The target is hydrogenase expression/formation protein from Pseudomonadota.

Target sequence: MSSPLIDRLTDELGYPRVTIKTLDAVLHAADNAVLFFTADPANTPEANDVAVVLPELVKHFNGRITPAVVAREDERTLQAMYGFELWPALVFLRKNQYLGTISKIRDWTDYLEQIQGFLDAGPVRPPAPRIPIIPA

Starting minibinder: MLSEEVKKMLKRVYEWAREDGYSREDVDSMFRELVEEYGGDPELGAIFLSAFFMLRVNFGLSEEEAYERAKEVVNAAIRERERARRRRR

Predicted complex (target, then binder):
């Protein structure tokens, strides 16, 4: 389901919960958004580490990125749209355009460098859907 | 086709489709075919079109790539509906 650290993001910090039906409205409420894909924290405990770090990233970027938590029921549907493979994930968007994804837990300076890079470089094409490659 | 949620999704779909050069008649035809393909479920048809045109207009994917990925999006949505039903019994 979820965890206390993830629940604090929505219940205490007021982060919106995103579904496929609310996605467009949430993205257009901000210039740049970060969508937090948690998976099941019982099976993906790194999600709790990201839940601790995300509010600090939002503070560091001082209003340049607006956070939201993806509703668990739509995580796999939205995963298919954005094309990431590894969990947990932070997907960065400028309105409906894709900036980039950071998967798993990272060091603080790694987050800062990648996020700044996304913001500076602007929209890019999201990764292609997963296609099995059979080695020769 | 009749729920307020589906109507809201289709309103956004029409806007994206116009940007991509599709007429409203084109979208209506696609919607009817998709609803039939997905067992008469208008919400799944709307999810497909939302994904398809978002991928086309906002992500710049080709029609073929957007079509294939939109199928994957709908399949993921179907699987989540099945999981939700099992949780309720």
């Amino acid at each position: 389901m979820s965890s206390p650290l993830i629940d604090r993001l929505t219940d205490e910090l007021g982060y919106p919960r995103v579904t496929i039906k609310t996605l467009d409205a949430v993205l257009h409420a901000a210039d740049n958004a970060v969508l937090f894909f948690t998976a099941d924290p019982a099976n993906t405990p790194e999600a709790n580490d990201v839940a601790v770090v995300l509010p600090e990233l939002v503070k560091h970027f001082n209003g340049r990125i607006t956070p939201a938590v993806v509703a668990r029921e739509d995580e796999r549907t939205l995963q298919a749209m954005y094309g990431f493979e590894l969990w947990p994930a932070l997907v960065f968007l400028r309105k409906n355009q894709y900036l980039g994804t950071i998967s798993k837990i990272r060091d603080w300076t790694d987050y800062l460098e990648q996020i700044q890079g996304f913001l500076d470089a602007g929209p890019v094409r999201p990764p292609a859907p997963r296609i099995p490659i059979i080695p020769a | 086709m009749l729920s307020e949620e589906v109507k809201k999704m289709l309103k956004r779909v029409y806007e994206w489709a116009r940007e991509d050069g599709y007429s409203r008649e084109d979208v209506d035809s696609m919607f009817r075919e998709l609803v039939e393909e997905y067992g008469g479920d208008p919400e799944l048809g709307a999810i497909f079109l939302s994904a398809f045109f978002m991928l086309r207009v906002n992500f710049g994917l080709s029609e073929e790539e957007a079509y294939e990925r939109a199928k994957e999006v709908v399949n993921a949505a179907i699987r989540e509906r099945e999981r939700a039903r099992r949780r309720r019994r």

All structures and binding outcomes here come from computation, not measurement.

The first trial is F59W/L61F/E72V, in helix 3, the following loop and helix 4 of a starting binder with no reliable placement on the target. Predicted affinity rises above that of the start, and this becomes the template for further swaps. W59 nestles against target M81, Y82, Y98 and P126 and hydrogen-bonds to the N96 backbone. F61 lies against target R125, and V72 against I131. Burying nonpolar surface probably helps, though no single swap can take the credit.

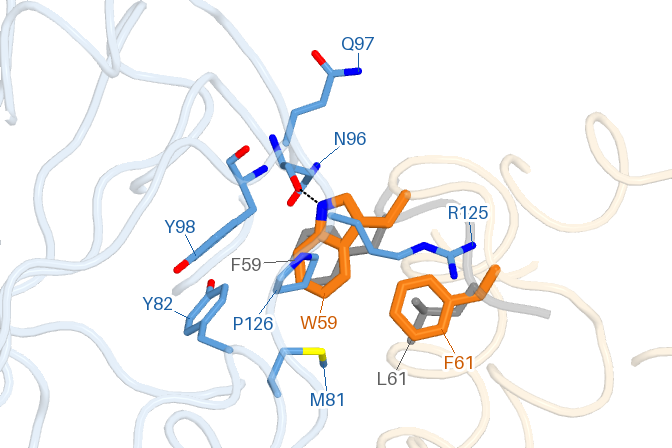
F59W/L61F near target M81, Y82, Y98 and R125, with old side chains gray, new ones orange and target residues blue. Only one of the repeated predictions is pictured each time, with dashes for its possible hydrogen bonds; the text counts only contacts that most of the models share.

Next, V72E/E80A changes helix 4 residues touching target I131 and E73, respectively. Modelled recognition is poorer than in the template, which stays. The variant has no dependable pose, perhaps because a carboxylate suits the isoleucine poorly.

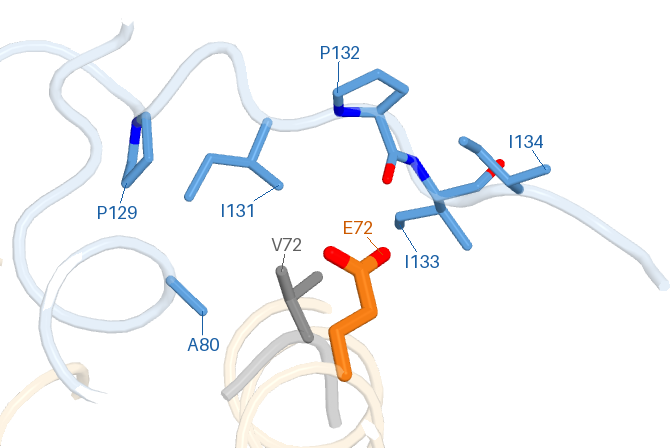
V72E near target P129 and I131.

R12M/E80L replaces a helix 1 arginine that salt-bridges to target D24 and hydrogen-bonds to H28, plus the glutamate beside target E73. Predicted binding shifts sharply for the worse, and both are dropped. The binder's placement becomes uncertain, possibly through loss of the arginine's polar contacts.

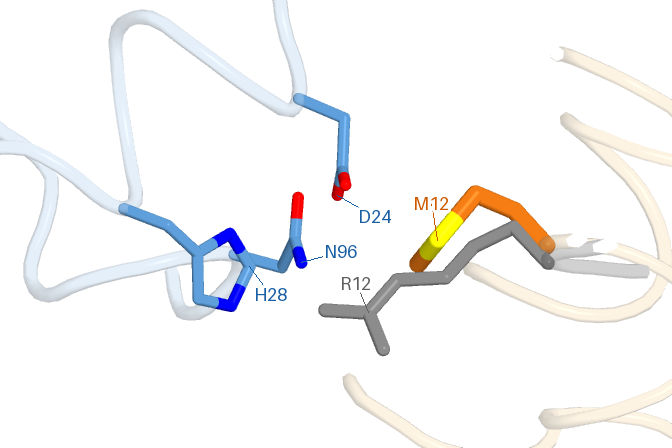
R12M, overlaid on the template's pose, near target D24 and H28.

R12E/E43D/F61R alters that same arginine, a helix 3 glutamate paired with target K21, and the ring against target R125. The binder is expected to bind far more loosely, so the template stands. No clear pose emerges, and placing like charges near target D24 and R125 is a plausible cause.

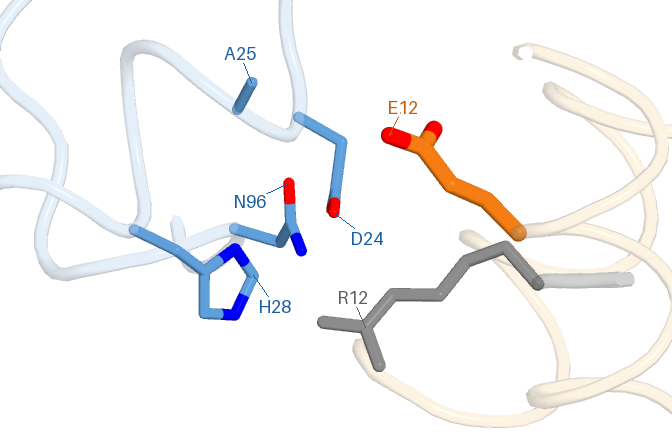
R12E near target D24, A25 and H28.

M1G/M54T changes the N-terminus, which has no stable contact, and a helix 3 residue against target M81. This variant is predicted to bind much more strongly and becomes the template. T54 still touches target M81, binder N58 gains a backbone hydrogen bond to target Q97, and V72 leaves target I131. The smaller threonine may let helix 3 seat better, but it is not tested alone.

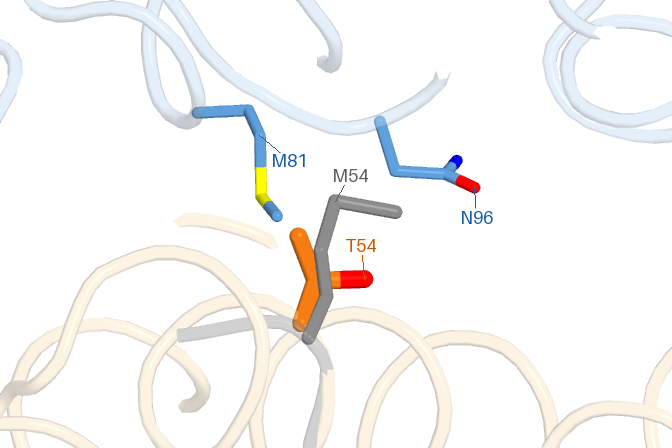
M54T near target M81 and N96.

E19K reverses a helix 1 charge that has no consistent target partner. Computed affinity falls below the template's, and the swap is discarded. The lysine finds no partner either, so contacts do not explain the loss.

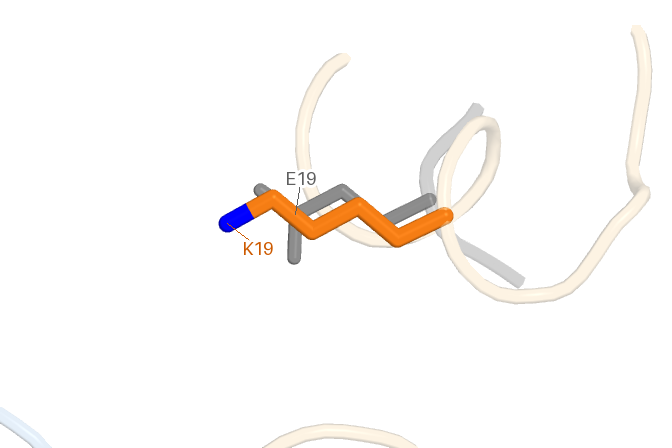
E19K, with no target residue near enough to draw.

N58H/E80A changes the helix 3 residue contacting target N96 and Q97, along with the glutamate against target E73. Predicted recognition improves, and both carry forward. H58 stays against target N96, while A80 only grazes target E73 and T77. Removing an acid from beside another acid may help, and this result makes V72E the likelier culprit in the second trial.

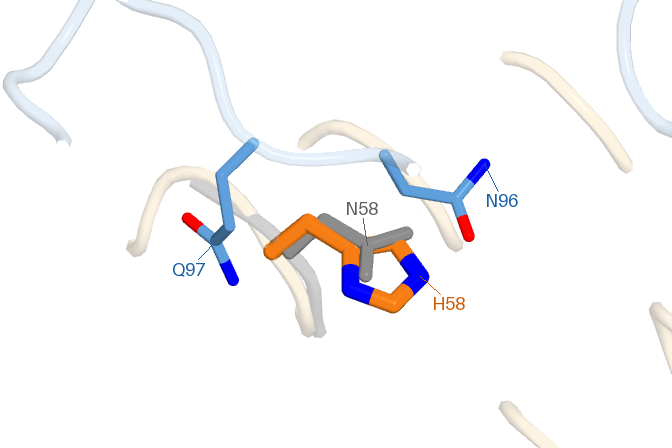
N58H near target N96 and Q97.

In M9Q/R69H, the helix 1 methionine brushes target K21, and the helix 4 arginine touches target P129 and hydrogen-bonds to the backbone of target A80 and M81. The pair leaves modelled binding about where it was and is not kept. Q9 skims target I20, and H69 preserves those arginine contacts, which may explain the tolerance.

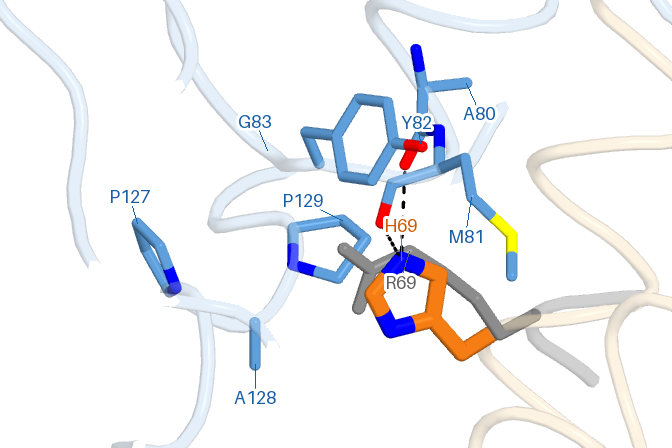
R69H near target A80, M81 and P129.

F61E/E65Y replaces two partners of target R125: the loop's ring and a salt-bridging helix 4 glutamate. The binder is expected to bind about as before, and the template is unchanged. E61 now rests against R125 and supplies the salt bridge, while Y65 lightly touches target A128 and P129. Relocating the acid seems an even trade.

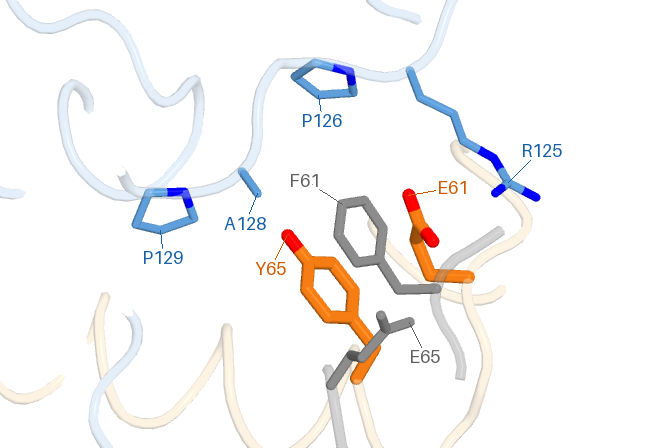
F61E/E65Y near target R125, A128 and P129.

F48W/R81Q changes positions in helices 3 and 4, neither in lasting contact with the target. The variant is predicted to bind more strongly and takes over as template. Neither new residue engages the target, though binder L55 now meets target M81, so the effect may be indirect.

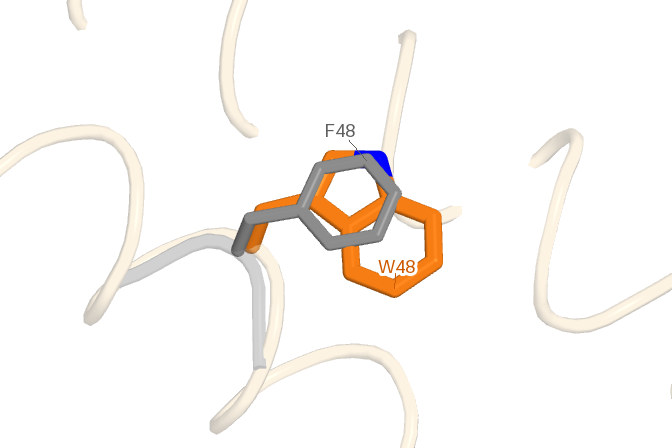
F48W, with no target residue within drawing range.

V13I/R24D/S50K places a swap in each of the first three helices, all at positions without stable target contacts. Expected affinity stands above the template's, and all three are kept. K50 lies along target I20 and salt-bridges to target D24, while the other two remain unengaged. Binder W16 also reaches that aspartate, and R12 loses its bridge to it. Lysine's nonpolar stem and charged tip plausibly suit this mixed patch.

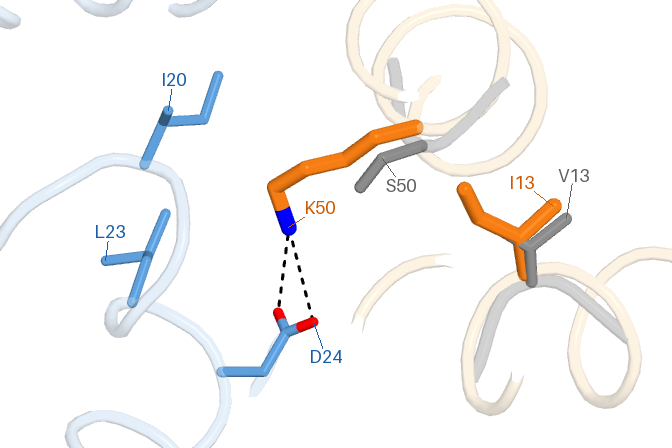
S50K and V13I with target I20, L23 and D24.

L55A trims a helix 3 leucine that no longer touches the target consistently. Computed recognition is better, and the alanine joins the template. It makes no lasting contact itself, but binder E5 gains a salt bridge to target K21 and V72 meets target P129, while contacts with target Q97 and A128 are lost. Less bulk may let the binder settle differently.

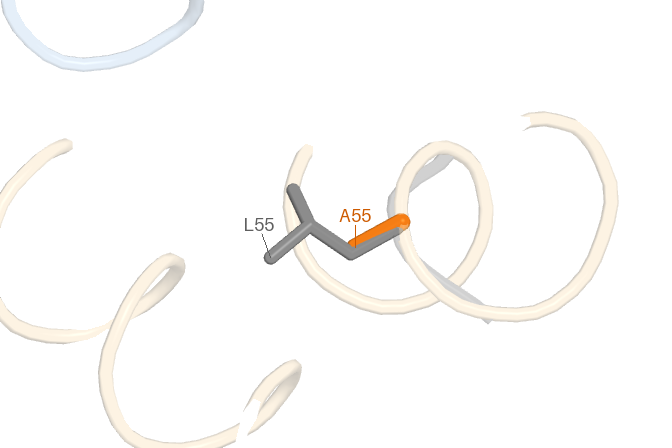
L55A, with no target residue close enough to show.

M9V/Y38L/R69E changes the methionine now against target K21, a loop tyrosine with no regular partner, and the arginine that touches target P129 and now hydrogen-bonds to the M81, P126 and P127 backbone. Predicted binding shifts very unfavorably, and the set is rejected. No reliable pose remains. Glutamate cannot donate hydrogen bonds to backbone carbonyls as arginine and histidine can, making R69E the main suspect.

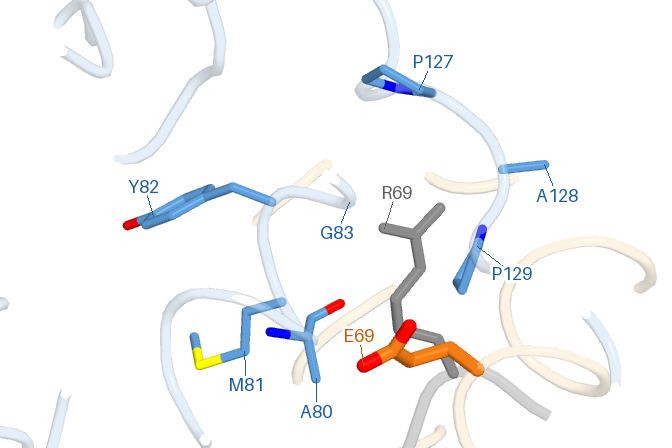
R69E near target M81, P127 and P129.

E68Q/V72A/A77K lies in helix 4, where E68 has no firm contact, V72 touches target P129 and A77 touches target T77. Binding is expected to stay much as it was, so the template remains. A72 and K77 keep those partners, and K77 adds a salt bridge to target D74. Loss of the bridge from binder E65 to target R125 may offset that gain.

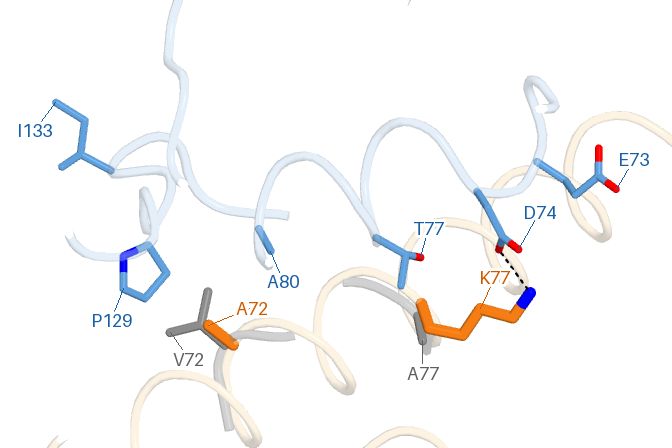
V72A/A77K near target D74, T77 and P129.

E5S/E65K/E68A replaces the acids paired with target K21 and R125, plus the unengaged E68. This variant is predicted to bind far less strongly and is set aside. It cannot be placed with confidence, plausibly because two salt bridges vanish and K65 faces a like charge.

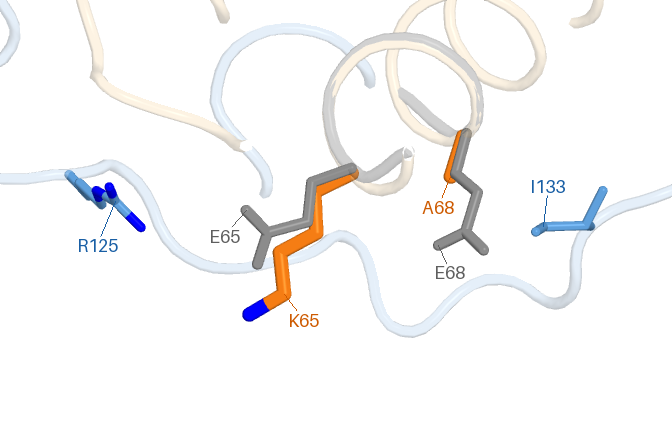
E65K/E68A, overlaid on the template's pose, with target R125 and I133.

E43M replaces the helix 3 acid that leans on target K21 and salt-bridges to it. Predicted affinity is roughly level with the template's, and the swap is not adopted. M43 still touches K21, though binder M9 no longer does. This bridge appears dispensable, perhaps because binder E5 pairs with the same lysine.

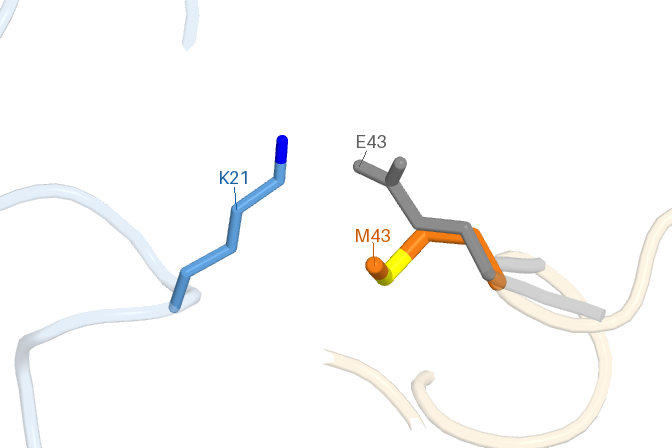
E43M beside target K21.

The best design overall is the template established by L55A, predicted to bind far better than the start: GLSEEVKKMLKRIYEWAREDGYSDEDVDSMFRELVEEYGGDPELGAIWLKAFFTARVHWGFSEEEAYERAKVVVNAAIRAQERARRRRR

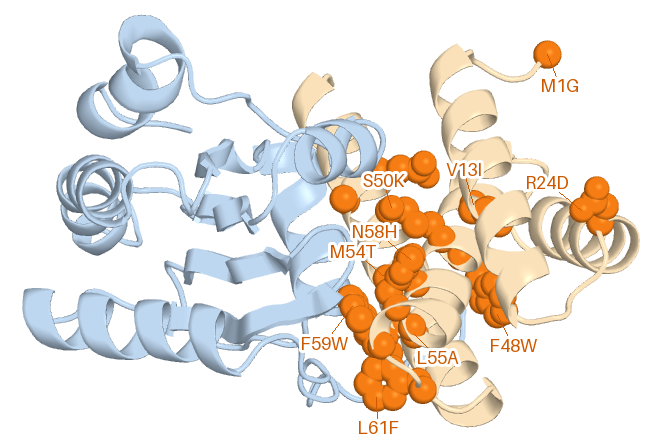
The final complex, with the target pale blue, the binder pale orange and side chains that differ from the start as orange spheres.

The predictions favor a nonpolar center around target M81, with a large aromatic at binder position 59 reaching target Y82, Y98 and P126. Compact binder residues A51, T54 and V73 also surround the methionine. Alanine is preferred to leucine at 55, and a small nonpolar residue at 72 suits target P129.

Around that center, they favor a hydrogen-bond donor at 69 for the target backbone, an acid at 65 or 61 for target R125, lysine at 50 for target I20 and D24, and an acid at 5 for target K21, with glutamate or methionine at 43.

They argue against lysine at 19, positive charges at 61 or 65, and acids at 12, 69 or 72. Only the first of those is tested alone, so the rest are inferences from combined swaps.